Engineer: What surface does this minibinder cover on its target, a DUF4440 domain-containing protein from Actinomycetes? Here are the sequences.

Target: MLQQPEDVVTAWEDAWNRADADALAGLFAEDAEFVNVVGLWWHDRARIRLSHAFGFSTIFPDSVITMGAPRVRMVGEGAATVHSKWHLRGQVSPDGEPAGEREGIFIFVLERRGDGWITVAAQNTDIVPGTQTHINTADSRSSVYYGPAT

Starting binder: MTRREKIRSVLRDMLAHYVDMRLNPGVSAADAQEYLNYLLGIAQNKSPREIMFEAIALEIRARETEASREVLREVLEEVREVEAAANRAAQ

This is the structural model for those sequences.
Amino acid sequence: MLQQPEDVVTAWEDAWNRADADALAGLFAEDAEFVNVVGLWWHDRARIRLSHAFGFSTIFPDSVITMGAPRVRMVGEGAATVHSKWHLRGQVSPDGEPAGEREGIFIFVLERRGDGWITVAAQNTDIVPGTQTHINTADSRSSVYYGPAT
Amino acid sequence: MTRREKIRSVLRDMLAHYVDMRLNPGVSAADAQEYLNYLLGIAQNKSPREIMFEAIALEIRARETEASREVLREVLEEVREVEAAANRAAQ
């Protein structure tokens, strides 16, 4: 059990960098909710574990994540949100080719359980520099910039 | 363990979880379908799809009940349909 809400960030980094899906999923309640960067939505610890085990075996076999300084907000006495940026290198494409580095932002939602904390929800979002939103066409999605409002 | 063997092992665990969902009366059909859609999303890519065929075959041979084998045969047919669609798009 985490001692402070912000400890989730260090624990996530450590579990990810060991490719330890059990340790990573252990940060979550059994019925936790997880949304990945493309909107895949996992509704319990078992699916969170299995999806990350798959990721460590295929997408991120030798990846390194660096988590940024946590930004913590208490929500009453029994809950907290923790935002942290992340930077990732070492992703591989479906064909096994090296992929470029990525950055994003996690939010973790933590619930107090006794003298500790457990994650009940998390959501991940990629940072796509120079863009404001997505646009779909018949064959593709892309990230776009509509120009600044001066 | 090779990278292919690691991938196959994880895919077997994912398939086993799907079987458990399908055979658990407490799991809604919608929830089980959502997880199947996730598995089929993985199968969109050729390399994971080929390993998934291997994983399904191994898991069918490991199952002791016809009910669990039938669930896995349904997954096999769905993955075959993903493959057929991919082949048509490449023509």

Analyst: It lies along a target helix that presents A46, R47, L50, S51, A53, F54, S57 and T58, and reaches L40, W42 and H43 on the neighbouring strand and loop. Binder helix 1 follows the target helix, while helix 2 also meets the strand. The structures and every effect on binding discussed here come from computational prediction, not measurement.

Engineer: What does V10T+H17F do to the starting binder?

Analyst: Predicted binding is stronger, so this variant becomes the parent, the best design so far. Threonine is about the size of valine, and binder T10 keeps the packing against target A53 and F54 while adding a hydrogen bond to S57. Binder H17 touched only target L50, whereas the larger, less polar F17 also reaches A46 and R47. Binder R3 stops packing against target P61. Either substitution could be helping, and since they arrive together I cannot divide the credit.

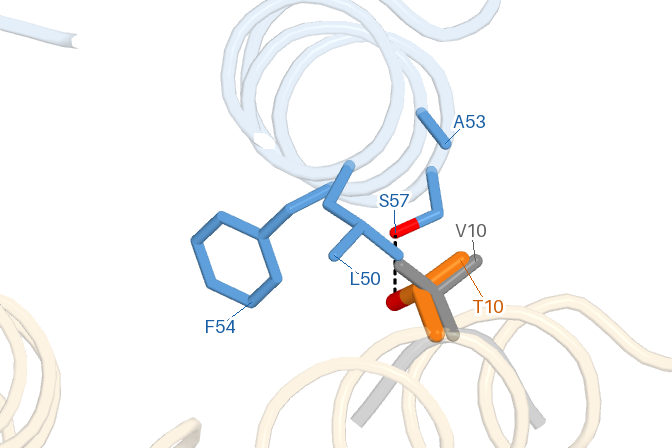
V10T beside target L50, A53, F54 and S57, with the old side chain in gray, the new one in orange and target residues in blue. The close-ups each come from a single predicted structure, whose polar contacts are dashed; the text follows the consensus of the predictions, so the two can differ.

Engineer: How does D20R fare on that parent?

Analyst: It brings a large predicted loss. Binder D20 has no lasting contact with the target, yet with arginine there the binder has no reliable placement. The contacts do not explain this. Reversing the charge might disturb the binder's own helix or its approach to the target, but that is conjecture.

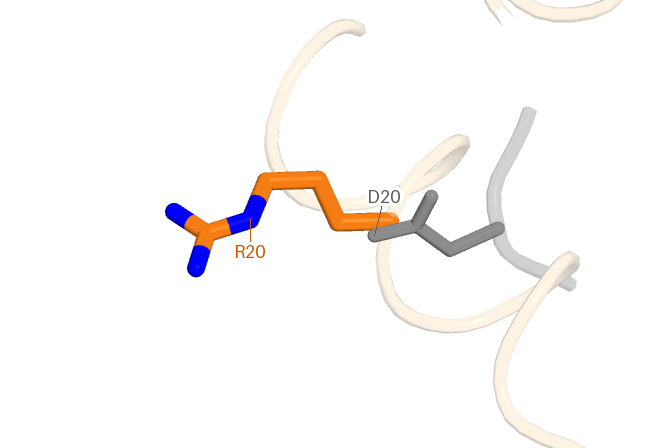
D20R, overlaid on the parent's pose, with no target residue near enough to draw.

Engineer: What about I7E+T10L?

Analyst: That variant is far inferior by the score. In the parent, binder I7 rests against target S57 and T58, and T10 sits on A53 and F54 while hydrogen bonding to S57. The variant's position is too uncertain to read new contacts. Glutamate puts a charge where a nonpolar side chain packed, and leucine adds bulk while removing the hydroxyl, so either could be responsible.

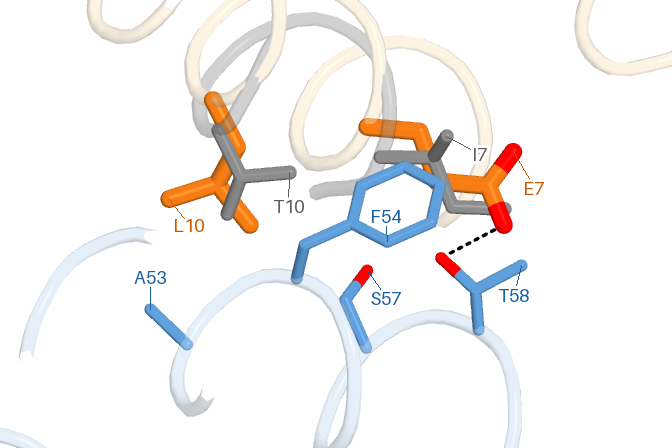
I7E+T10L with target A53, F54, S57 and T58.

Engineer: And L58E, in the binder's third helix?

Analyst: Predicted binding is essentially unchanged, and the parent stays. Neither leucine nor glutamate at binder position 58 holds a contact with the target, which probably explains why adding a charge there matters so little.

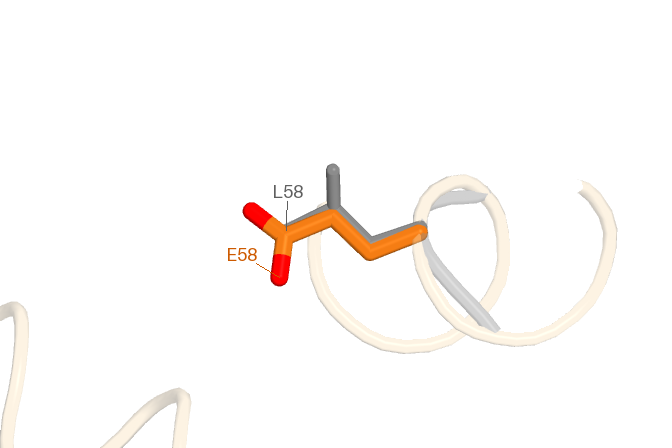
L58E, with no target residue within drawing range.

Engineer: What happens with I7V?

Analyst: It comes out about level with the parent by the score and is not carried forward. Binder V7 packs against target S57 and T58 just as isoleucine does. Both are nonpolar and branched near the backbone, and the extra carbon of isoleucine appears dispensable.

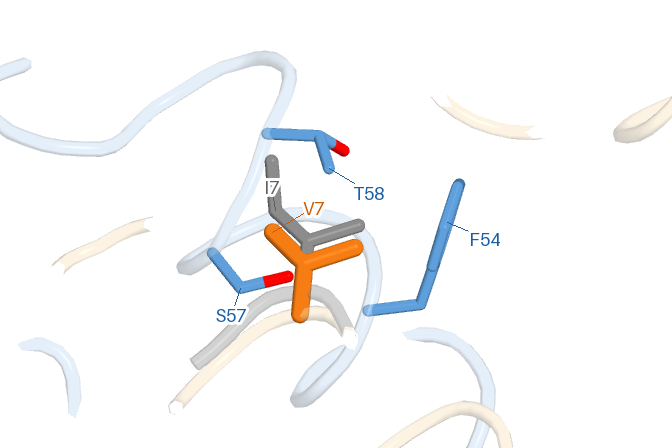
I7V next to target F54, S57 and T58.

Engineer: How does L58Q compare?

Analyst: There is no appreciable predicted gain or loss, so the binder keeps leucine. Glutamine makes no persistent target contact either. With nonpolar, charged and neutral polar side chains faring alike, this position seems to have little say in the interface.

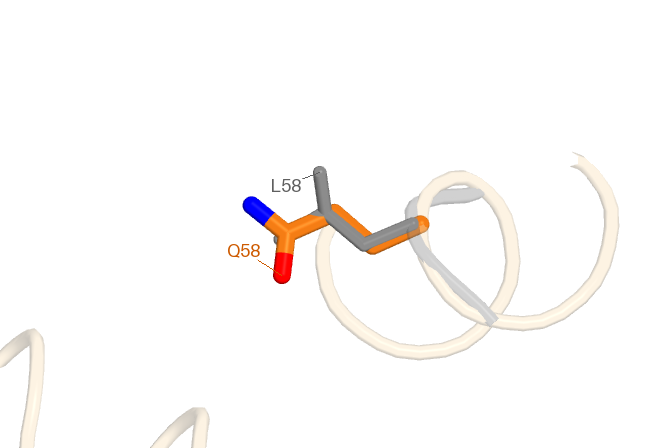
L58Q, with no target residue close enough to show.

Engineer: What is the result of D13V?

Analyst: Predicted binding is much weaker. Binder D13 only grazes target R49 and L50, but the valine variant has no dependable binding position. Such light contact is a thin explanation for so large a drop. The aspartate may offer a useful negative charge near R49, and valine is also generally an awkward fit in helices.

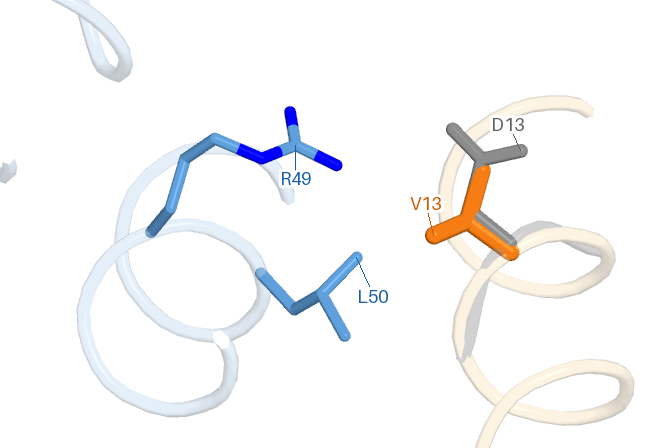
D13V, overlaid on the parent's pose, near target R49 and L50.

Engineer: And L11E+M14L?

Analyst: The pair gives a large predicted loss. Binder L11 lies against target F54, and M14 spans L50 and F54, while the variant's arrangement on the target is unresolved. Burying glutamate against an aromatic ring would cost it favourable interactions with water, and branched leucine may not fit where flexible methionine does. The two effects cannot be separated here.

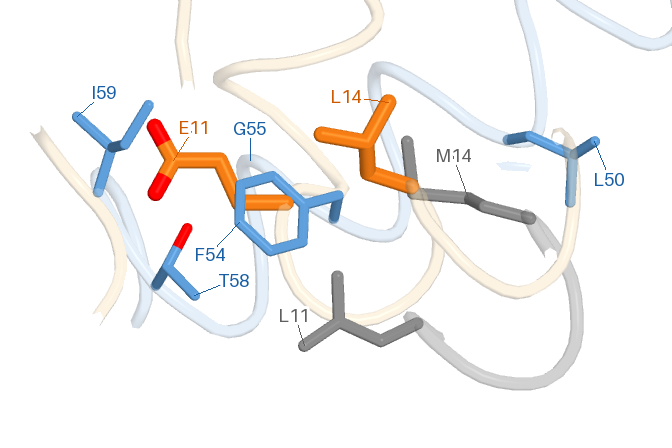
L11E+M14L, overlaid on the parent's pose, with target L50, F54, G55, T58 and I59.

Engineer: What does Y38I do in binder helix 2?

Analyst: By the score, it is far inferior to the parent. Binder Y38 packs against target L40, W42 and S51, and in this parent also hydrogen bonds to S51. With isoleucine, no trustworthy pose emerges. I infer that a shorter side chain, lacking both ring and hydroxyl, cannot span this patch.

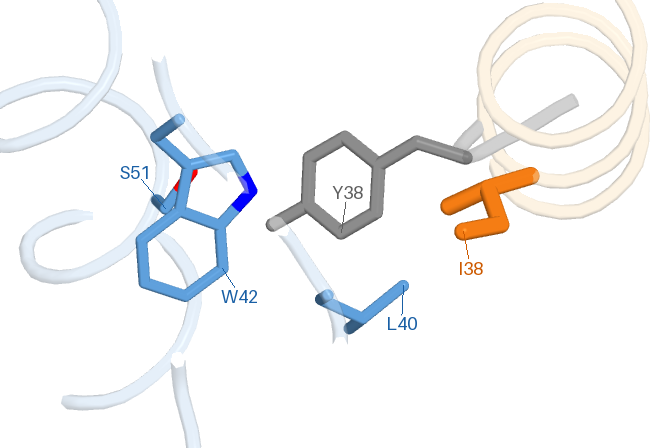
Y38I, overlaid on the parent's pose, with target L40, W42 and S51.

Engineer: How does P48L turn out?

Analyst: Predicted binding is much stronger, and this variant becomes the parent. Binder P48, near the start of helix 3, had no stable target contact. Leucine there packs against target F54 and against P94 in a nearby loop. Binder R3 also gains a hydrogen bond to the backbone of target P94, and binder S47 gains one to target D95, although binder Y38 no longer packs against target S51. Leucine's longer reach probably extends the nonpolar cluster around F54 and helps bring the loop into the interface.

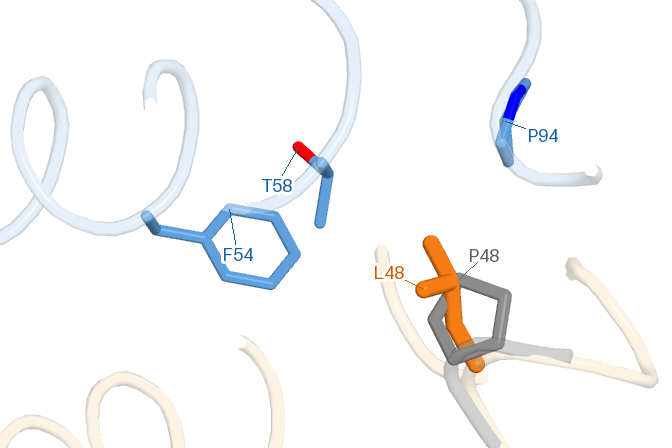
P48L with target F54, T58 and P94.

Engineer: What about I42F on this parent?

Analyst: The predicted loss is large. Binder position 42 touches target F54 with either side chain, but contacts elsewhere disappear. Binder R3 and N45 both let go of target P94, and binder T10 loses its hydrogen bond to target S57. The bigger ring plausibly crowds the cluster around F54 and shifts the binder.

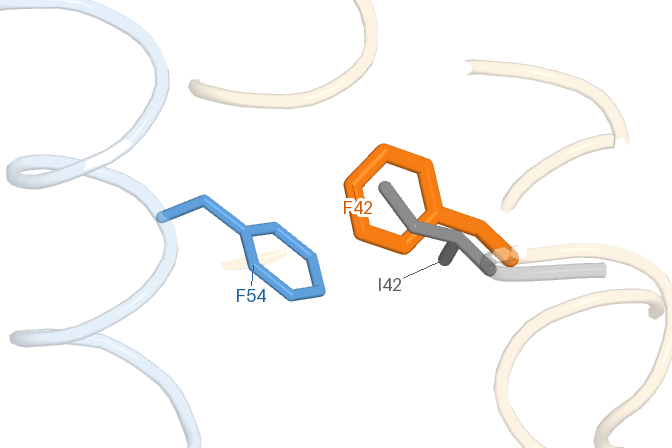
I42F beside target F54.

Engineer: And F17L+E34Y?

Analyst: That combination has much weaker predicted binding. Binder L17 keeps target R47 and L50 but misses A46. Binder E34 hydrogen bonded to target H43, whereas Y34 bonds to the backbone of G39 and W41 and packs against L40. Binder D13 gains a salt bridge to target R49 and packing against L50, and binder R3 trades the backbone of target P94 for that of S57. Meanwhile, binder T10 and S47 lose their hydrogen bonds to target S57 and D95. The new contacts seem to come with a less favourable seating, though I cannot assign that to one substitution.

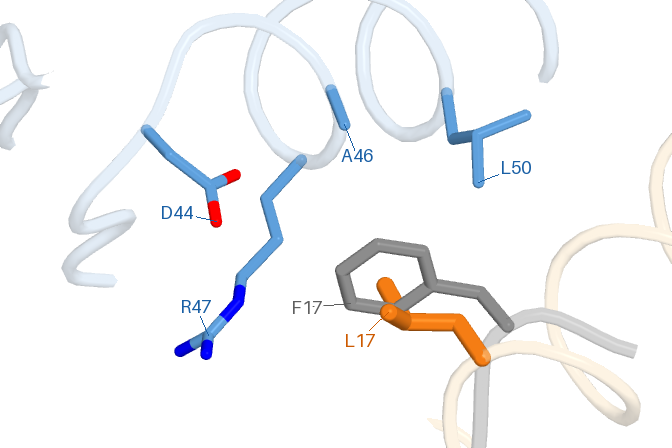
F17L, from the F17L+E34Y variant, with target D44, A46, R47 and L50.

Engineer: What does T10Y give?

Analyst: It gives a variant far inferior by the score. Binder Y10 packs against target A53, F54 and S57, but threonine's hydrogen bond to S57 is gone. Binder R3 and L48 lose their contacts with target P94, while binder Y38 regains packing against target S51. Valine and threonine both sit here in well-defined complexes, so tyrosine is probably too bulky where the helices lie close together.

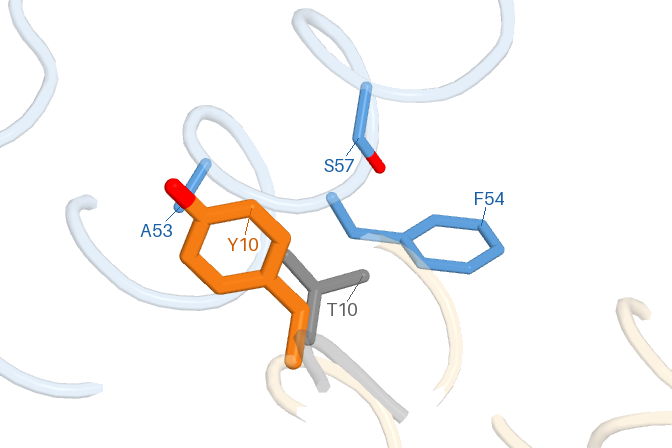
T10Y against target A53, F54 and S57.

Engineer: How does F17D do?

Analyst: Predicted binding becomes much weaker. Binder D17 forms a salt bridge with target R47 and still touches L50, but gives up the ring's packing against A46 and R47. Binder M21 now packs against target R47, and binder Y38 against target S51. An exposed salt bridge competes with water, and it apparently cannot replace the broad nonpolar cover of phenylalanine.

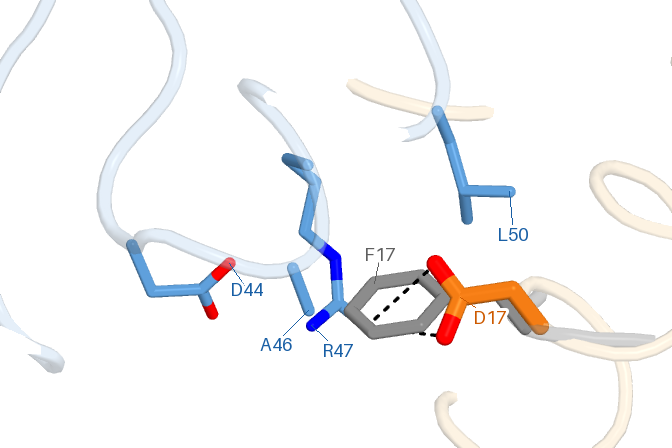
F17D with target D44, A46, R47 and L50.

Engineer: What about E34Q+Y38H?

Analyst: Together they produce a large predicted loss. Binder Q34 hydrogen bonds to the backbone of target W41, replacing glutamate's bond to H43. Binder H38 merely brushes target L40 and S51, where tyrosine packed against L40 and W42. Binder R3 also loses its bond to target P94, and binder M14 leaves target L50. The smaller ring may fill the patch poorly, consistent with Y38I, but the change at position 34 could contribute too.

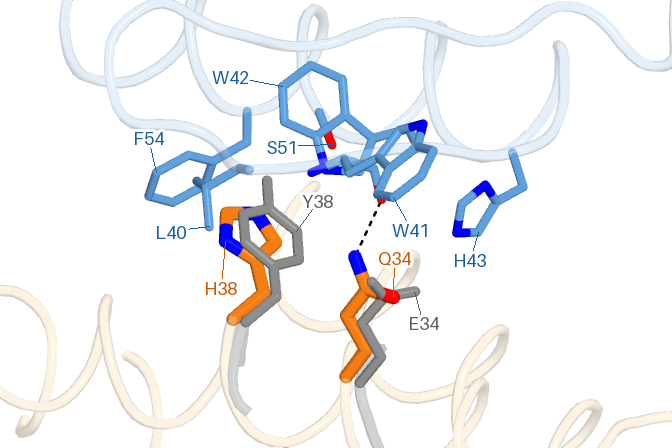
E34Q+Y38H with target L40, W41, W42, H43, S51 and F54.

Engineer: Which design is best overall?

Analyst: It is the one carrying V10T+H17F+P48L. Its predicted binding is much stronger than the starting binder's, and its interface is modelled with confidence.

Final binder: MTRREKIRSTLRDMLAFYVDMRLNPGVSAADAQEYLNYLLGIAQNKSLREIMFEAIALEIRARETEASREVLREVLEEVREVEAAANRAAQ

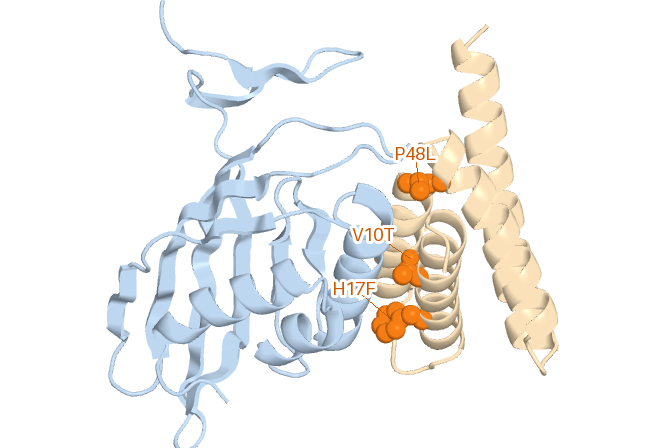
The final complex, with the target in pale blue, the binder in pale orange and the side chains that differ from the start as orange spheres.

Engineer: So what does this target want from a binder?

Analyst: The predictions favour well-fitted nonpolar side chains around target F54 and L50, supplied by binder L11, M14, I42 and L48. Leucine at 48 gives the clearest gain and also reaches target P94, in the loop engaged by binder R3, N45 and S47. Binder position 10 suits a small side chain, with threonine able to hydrogen bond to target S57, and position 7 takes isoleucine or valine. Large aromatic side chains are favoured at binder 17, over target A46, R47 and L50, and at binder 38, against target L40 and W42. Binder E34 and Y35 complete that edge at target H43 and R47.

The predictions argue against extra bulk at binder 10 or 42 and against trading the rings at 17 or 38 for smaller side chains. Charges at 7 or 11 look risky, though they appear only in paired substitutions. Binder D13 and D20 are best kept despite having little or no target contact, while position 58 tolerates polar replacements.